# Editing a minibinder against PhoP

The target is the alkaline phosphatase synthesis transcriptional regulatory protein PhoP, from Planctomycetota.

Target sequence: MIHKMPNSSKKLVPPSENGIALLIVEDTEAIVFLLSHFLSGFCDDIAIARNGLEAVQKVVEATESATPFDVVLMDLQMPVMSGLQAAKELRSRGIDVPLVAMTAGAMEARECRKAGFDAYVAKPFDRRELIGIVKRWSGMLKDQ

Starting minibinder: MKVEEIPPPGGKILYVVQDGDKYSPLLAPKSDSKEQVIEKIRQKLKDDPDDESIKFLLSYVKNQ

Structure prediction before any mutation:
Amino acid sequence: MIHKMPNSSKKLVPPSENGIALLIVEDTEAIVFLLSHFLSGFCDDIAIARNGLEAVQKVVEATESATPFDVVLMDLQMPVMSGLQAAKELRSRGIDVPLVAMTAGAMEARECRKAGFDAYVAKPFDRRELIGIVKRWSGMLKDQ
Amino acid sequence: MKVEEIPPPGGKILYVVQDGDKYSPLLAPKSDSKEQVIEKIRQKLKDDPDDESIKFLLSYVKNQ
Repeated sequence: MIHKMPNSSKKLVPPSENGIALLIVEDTEAIVFLLSHFLSGFCDDIAIARNGLEAVQKVVEATESATPFDVVLMDLQMPVMSGLQAAKELRSRGIDVPLVAMTAGAMEARECRKAGFDAYVAKPFDRRELIGIVKRWSGMLKDQ
Repeated sequence: MKVEEIPPPGGKILYVVQDGDKYSPLLAPKSDSKEQVIEKIRQKLKDDPDDESIKFLLSYVKNQ
């Protein structure tokens, strides 16, 4: 149990009505805020990574600390390490966290699936589709 | 199409263009002048000249 009184206004962890730990991997701050706006009423724990390398580091750390992410939203076009490379790296480490690709348009489903992505959403985001995919792949909806 | 302005933390405004169920964002500091926001939009339009959401946002901000 850790009680820290930081400068933030967060006092206590909310009741277990939330459950979803989400990682957003995106270097564009506007998109991070949009996604957070869409998902904050649904996901209590939203973490941010700015590139594929950071994403791999955060997922590995969370998995090793027994606090794994339930789902990762990952942009494909990022500096340093692409989303396709990050997905391949995670899968090569035996990490099976649900990965949802965020694409700029053209259908890339075959390449995403080969890299280890489970699903994709296109930009500009459809709010209902995004929430539905997050719910499906976070373990709330256990369809195939 | 319509535009929504959302104030995320940190003294910023998130402009969100809604086209049916699709959403396109642009972030700018609250301290930006109208002209500075227009310039950011014009830069985005240079990268994607056919983006109707960016064009709509430009018109919206110009009419403020």

Every structure and binding outcome described here is a computational prediction, not a measurement.

## The third strand and the binder's loops

Q: Is there any binding benefit from Y23K over the template, the best design so far, which is initially the starting sequence?

A: None. It is a predicted liability. Tyr23, on the binder's third strand, rests against the target's Leu34, Phe38 and Arg127 and makes a backbone hydrogen bond with Phe125. With lysine there, the binder cannot be placed reliably. A positive charge probably suits neither the hydrophobic patch nor the neighbouring arginine. The template keeps Tyr23.

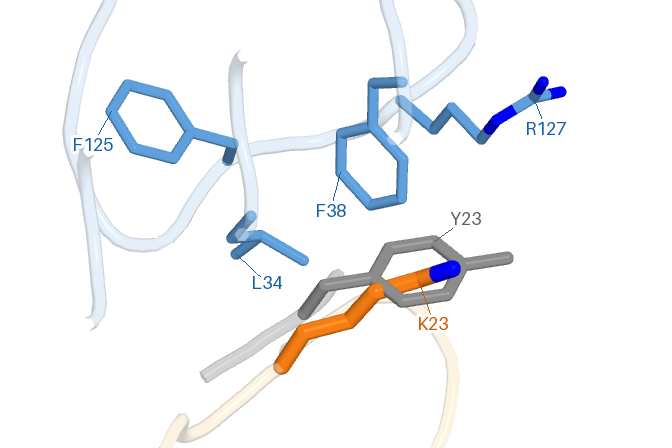
Y23K beside the target's Leu34, Phe38, Phe125 and Arg127, with the old side chain gray, the new one orange and target residues blue. These views use one predicted model apiece and draw its polar contacts as dashes; the description keeps to bonds found in a majority of the models.

Q: Is binding preserved, improved or reduced following P8A, D19V and D21T together?

A: Greatly improved, by prediction. In a binder loop, Asp21 sits near the target's like-charged Asp126 and makes a backbone hydrogen bond with Arg127. Thr21 gives up that bond, removes the like charge and hydrogen-bonds to Asp126. On the binder's first strand, Ala8 touches the target's Phe33 as Pro8 does, and binder Pro9 now joins it. Position 19, on the second strand, has no steady contact before or after.

Relief of charge repulsion and a better fit around Phe33 are both plausible, but no single edit can take the credit. All three enter the template.

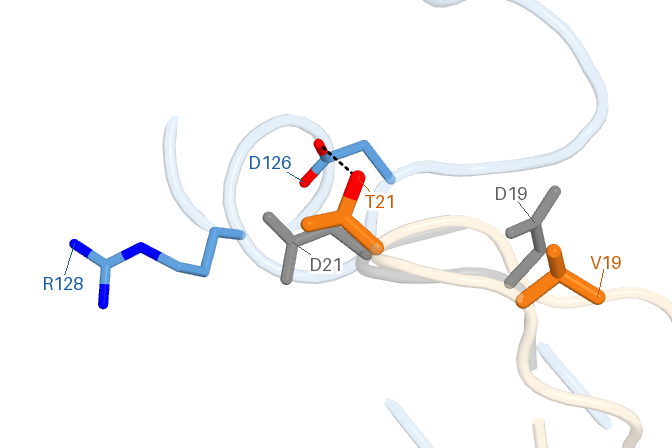
D21T and D19V with the target's Asp126 and Arg128.

Q: Compare the P25R variant with the template: which binds more tightly?

A: The template is predicted to, by a wide margin, and it keeps Pro25. This third-strand proline nestles against Ala30, Ile31 and Leu34 on a target helix, whereas the arginine variant has no dependable placement. A compact nonpolar ring suits these hydrophobic neighbours, and a long, charged side chain probably cannot be accommodated.

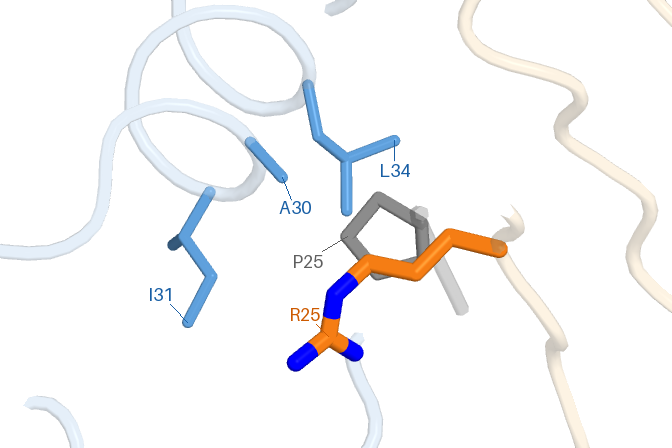
P25R with the target's Ala30, Ile31 and Leu34.

Q: Does K22Y bring any binding benefit?

A: No, it is a severe liability in the prediction. The binder's Lys22, on the third strand, lies against Pro124 in a target loop. With tyrosine, the position of the whole binder becomes uncertain. Losing a flexible, positively charged side chain near the target's Asp126 may matter, as may the bulk of the ring. Lys22 stays.

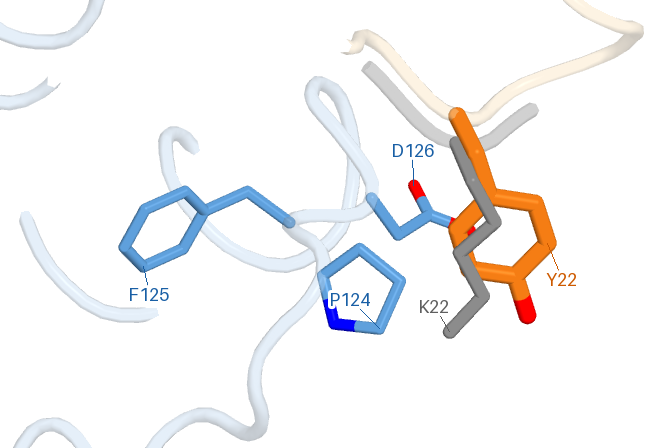
K22Y with the target's Pro124, Phe125 and Asp126.

Q: Does P9M preserve, improve or reduce binding?

A: It reduces predicted binding. Proline and methionine at this binder loop position both touch the target's Phe33, so the contacts do not explain the loss. Proline restricts the backbone and may help hold the loop in shape. The template retains it.

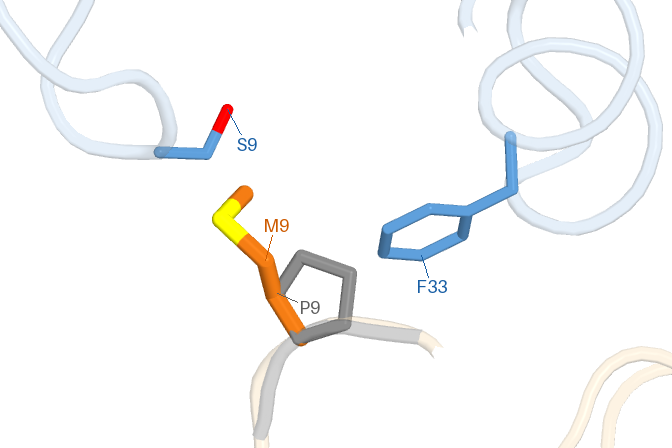
P9M with the target's Ser9 and Phe33, the old binder laid onto the new pose.

Q: Which binds more tightly, the template or a variant with K12R, L14A and T21D?

A: Neither; they look equivalent in the prediction. On the binder's second strand, Arg12 keeps the salt bridge that Lys12 makes with the target's Glu29. Shortening Leu14 to alanine, on the same strand, loses the target's Ala30 but retains Phe33, which binder Ile6 now also reaches. In the loop, Asp21 replaces the hydrogen bond to the target's Asp126 with a like-charge encounter.

Restoring that aspartate without a net cost casts doubt on charge relief as the whole reason for the earlier gain, although these edits could offset one another. None is carried forward.

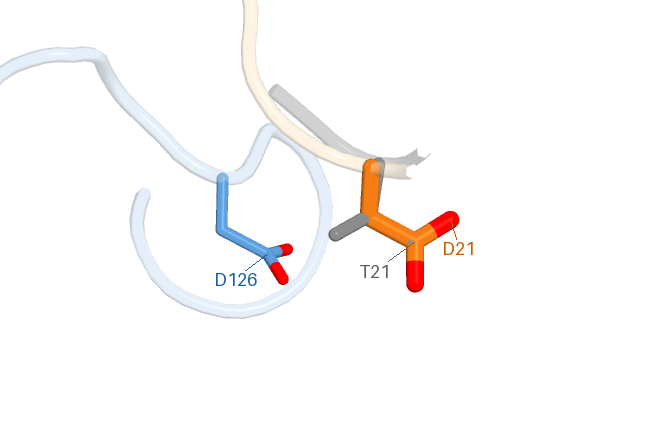
T21D with the target's Asp126.

## Third-strand positions 24 and 26

Q: Is there any binding benefit from S24T?

A: Yes, a predicted benefit. Binder Ser24 only grazes the target's Pro124, and threonine does the same, so no new contact accounts for the gain. Threonine branches close to the backbone and generally favors strands. It may steady the segment that presents the binder's Tyr23 and Pro25. S24T joins the template.

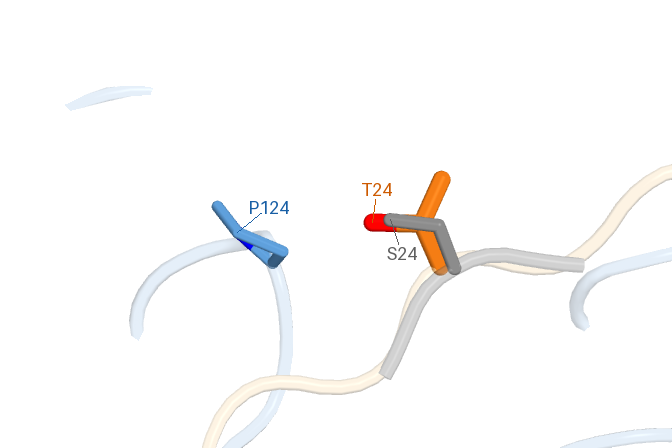
S24T with the target's Pro124.

Q: Is binding preserved, improved or reduced following L26F?

A: Improved, according to the prediction. Leucine and phenylalanine at binder position 26 both just brush the target's Ala30, so again the contacts offer no explanation. Side chains along a strand alternate between its faces, and this ring may support the fold behind Pro25 and Leu27, which both meet the target. L26F is carried forward.

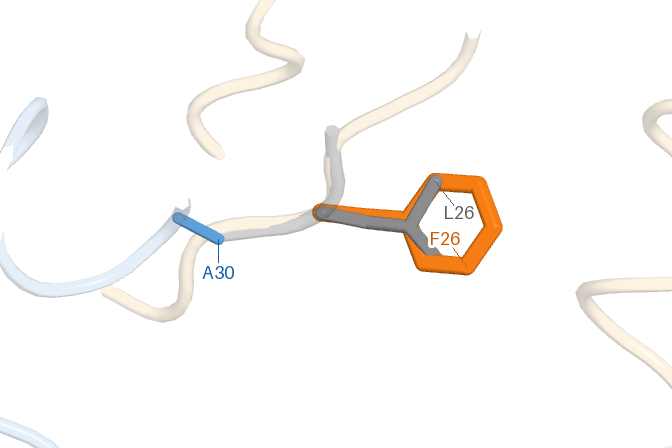
L26F with the target's Ala30.

## Around the binder's sheet and helix

Q: Compare a variant carrying I6N, P9A and K12R with the template: which binds more tightly?

A: The template, by a large predicted margin. On the binder's first strand, Ile6 leans on the target's His37, while the polar Asn6 has no steady partner. In the loop, Ala9 still touches the target's Phe33. On the second strand, Arg12 keeps the salt bridge to Glu29 and also reaches Phe33. Elsewhere, binder Lys22 loses a contact that it has in the current template, with the target's Asp126.

Losing the nonpolar contact with His37 or the stiffness of proline could each contribute, but the trial cannot separate them. All three edits are dropped.

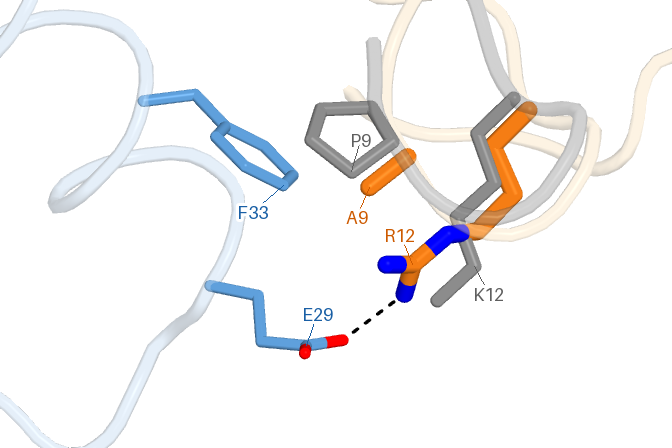
K12R and P9A with the target's Glu29 and Phe33.

Q: Does K22I offer any binding benefit?

A: None. Predicted binding weakens, and Lys22 stays. Isoleucine at this third-strand position touches the target's Pro124 and Asp126 just as lysine does, so the contacts alone do not show why. Both tyrosine and isoleucine fare worse here, which suggests that lysine's flexibility, or its positive charge near the acidic Asp126, is useful.

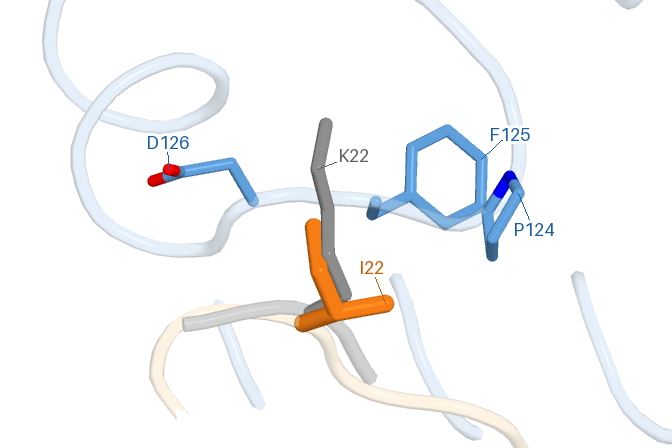
K22I with the target's Pro124, Phe125 and Asp126.

Q: Is binding preserved, improved or reduced by Q36E?

A: Preserved, in the prediction. Position 36 lies on the binder's first helix and has no steady target contact as either glutamine or glutamate. The added charge is probably too far from the interface to matter. The template keeps Gln36.

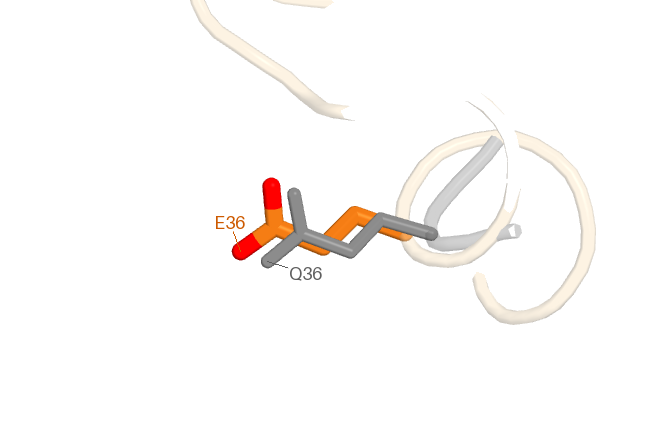
Q36E, with no target residue close enough to be drawn.

Q: Which is the tighter binder, the template or a variant with E4I, P25V and L27A?

A: The template is expected to be far tighter, and it is retained. Its first-strand Glu4 only skims the target's His37. On its third strand, Pro25 fits against Ala30, Ile31 and Leu34, and Leu27 covers Glu29, Ala30 and Phe33. The variant cannot be positioned with confidence.

Reshaping position 25 while shortening position 27 probably undermines the hydrophobic fit along the target helix, though no edit is isolated here.

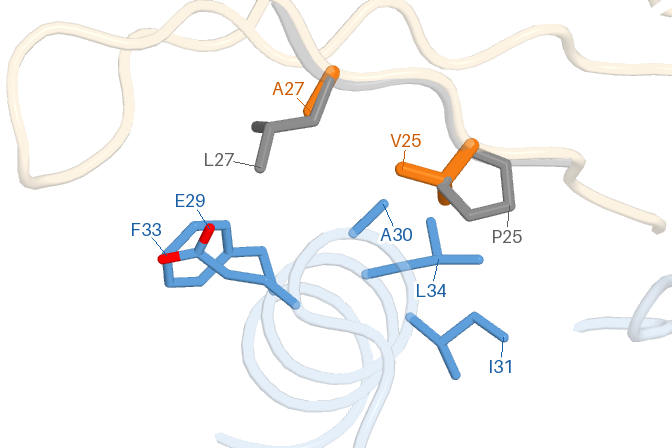
P25V and L27A with the target's Glu29, Ala30, Ile31, Phe33 and Leu34, the variant laid onto the earlier design's pose.

Q: Is there any binding benefit from combining E4Y, I6H and Y23E?

A: None. The combination is a major predicted liability, and the binder shifts on the target. On the binder's first strand, Tyr4 loses the faint contact of Glu4 with the target's His37, and His6 only grazes that histidine where Ile6 rests against it. On the third strand, Glu23 keeps Phe38 and the backbone hydrogen bond to Phe125 but loses Arg127.

An acid might seem a good partner for that arginine, yet no salt bridge appears. Losing nonpolar surface at positions 6 and 23 is a plausible cause, though the blame cannot be divided. The template is unchanged.

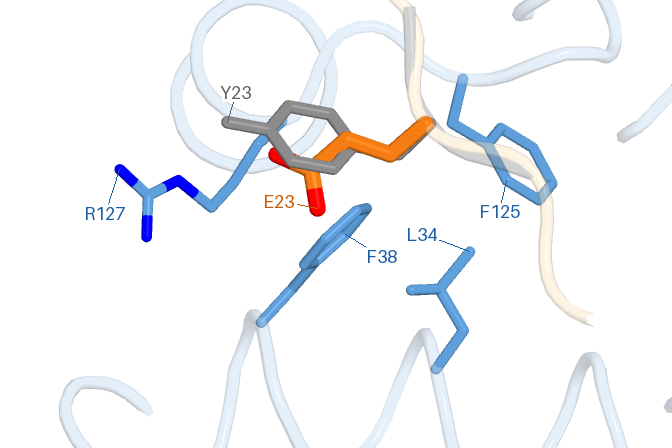
Y23E with the target's Leu34, Phe38, Phe125 and Arg127.

## The loop at position 21 and the strands of the sheet

Q: Is binding preserved, improved or reduced following T21K?

A: It is predicted to be preserved. Binder Thr21 hydrogen-bonds to the target's Asp126, while lysine makes only glancing contact with Phe125, Asp126 and Arg127. Opposite charges do not guarantee a salt bridge, and none appears here. Thr21 remains in the template.

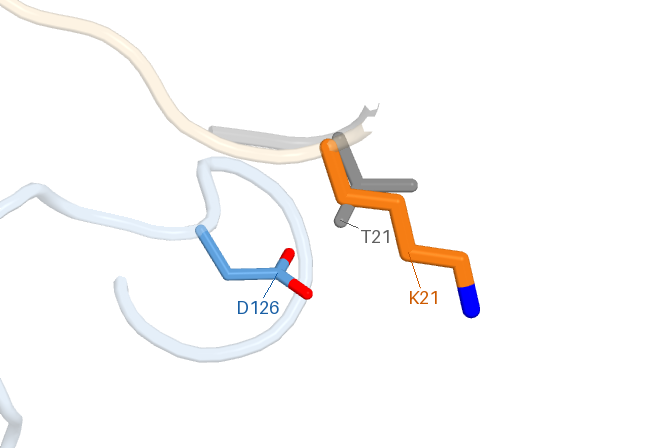
T21K with the target's Asp126.

Q: Compare the T21N variant with the template: which binds more tightly?

A: Neither has a predicted edge. Asparagine also gives up the hydrogen bond and merely brushes the target's Phe125, Asp126 and Arg127. With two different replacements tolerated, the bond from this binder loop seems dispensable, perhaps because water can satisfy the same polar groups. The template keeps threonine.

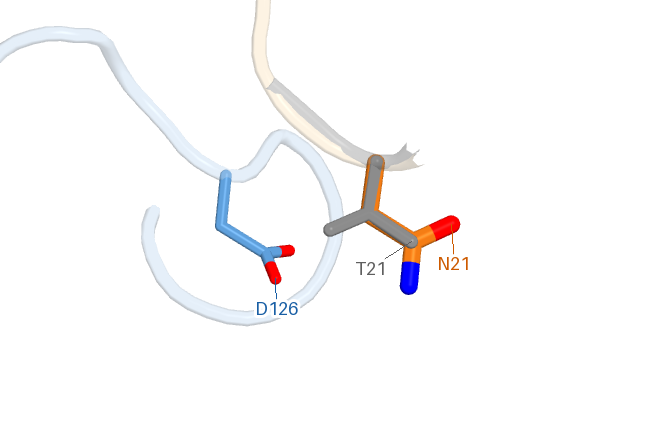
T21N with the target's Asp126.

Q: Does E4Q bring any binding benefit?

A: No benefit and no harm are predicted. Glu4, on the binder's first strand, has only a marginal contact with the target's His37, and glutamine has no steady one. Neither that contact nor the charge appears to contribute much. The edit is not kept.

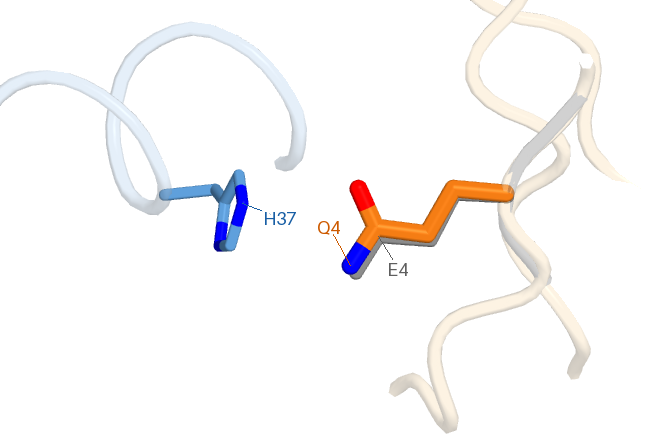
E4Q with the target's His37.

Q: Does Y23I preserve, improve or reduce binding?

A: It preserves predicted binding. In the current template, third-strand Tyr23 lies against the target's Phe38 and Arg127. Isoleucine keeps both, adds Leu34 and Phe125, and retains the backbone hydrogen bond to Phe125. Elsewhere, binder Val16 reaches the target's Phe38 and Thr21 gains a backbone hydrogen bond with Arg127, while Leu14 loses Ala30.

The extra contacts bring no net gain, so Tyr23 stays. Set beside the lysine result, this suggests that the site wants hydrophobic bulk and does not require an aromatic ring.

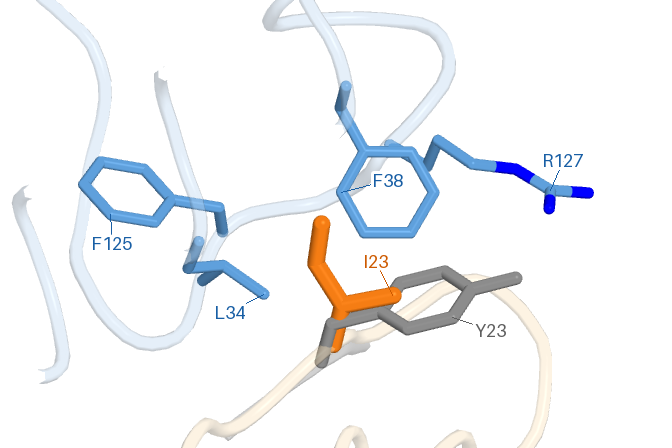
Y23I with the target's Leu34, Phe38, Phe125 and Arg127.

Q: Which binds more tightly, a variant with T21Y, K22G and P25V or the template?

A: The template, by a wide predicted margin. Its loop residue Thr21 bonds to the target's Asp126, and on its third strand Lys22 meets Pro124 and Asp126 while Pro25 meets Ala30, Ile31 and Leu34. The variant has no trustworthy placement.

Glycine removes the lysine side chain and may loosen the strand. P25V has now appeared in two heavily disfavored combinations, which makes it suspect, but it is never tested alone. None of these edits is kept.

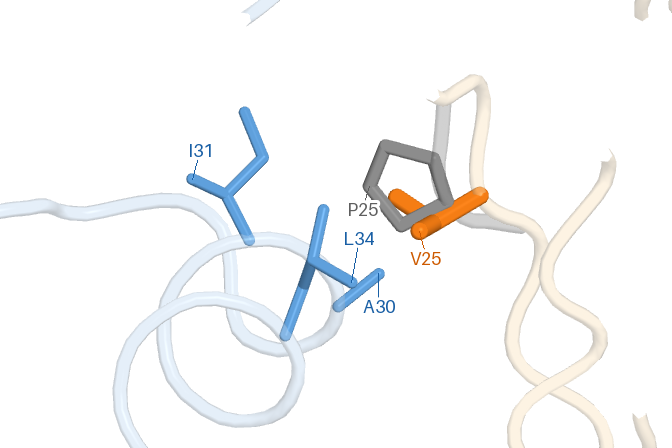
P25V with the target's Ala30, Ile31 and Leu34.

Q: Is there any binding benefit from I6V?

A: The prediction shows neither benefit nor harm. Valine on the binder's first strand rests on the target's His37 as isoleucine does. A slightly smaller branched, nonpolar side chain seems sufficient. The template keeps Ile6.

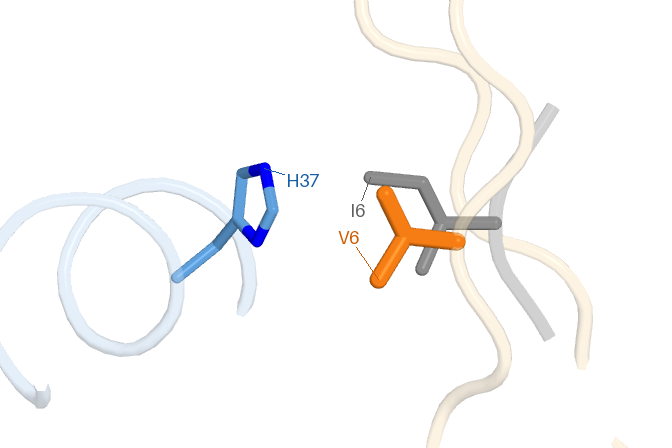
I6V with the target's His37.

## The whole interface

The best design overall carries P8A, D19V, D21T, S24T and L26F. It is predicted to bind far better than the starting design, with a confidently modelled interface.

Final sequence: MKVEEIPAPGGKILYVVQVGTKYTPFLAPKSDSKEQVIEKIRQKLKDDPDDESIKFLLSYVKNQ

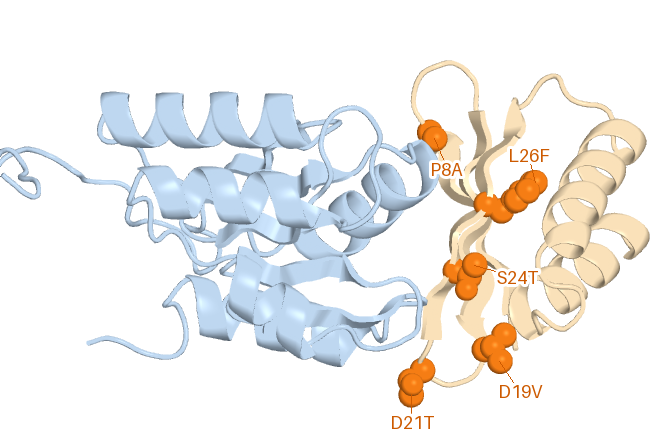
The final complex, with the target pale blue, the binder pale orange and the side chains that differ from the start as orange spheres.

The predictions favor a largely nonpolar binder sheet laid against the target's Ala30, Ile31, Phe33, Leu34, His37 and Phe38. At its centre, they favor compact Pro25 and a sizeable hydrophobic residue at position 23, either tyrosine or isoleucine, whose backbone bonds to the target's Phe125. Binder Ala8, Pro9, Leu14, Val16 and Leu27 extend this surface, and isoleucine or valine at position 6 covers His37.

At the edges, they favor Lys22 beside the target's Pro124 and Asp126. Lysine or arginine at binder position 12 pairs with the target's Glu29, although the value of that bridge is untested. Position 21 accepts several polar side chains, and positions 4 and 36 tolerate conservative changes. Thr24 and Phe26 improve predicted binding with hardly any target contact, possibly by supporting the third strand.

The predictions argue against lysine at binder position 23, arginine at 25, tyrosine or isoleucine at 22, and methionine at 9. They also disfavor combinations that replace Pro25 or make position 6 polar, though those edits are never isolated.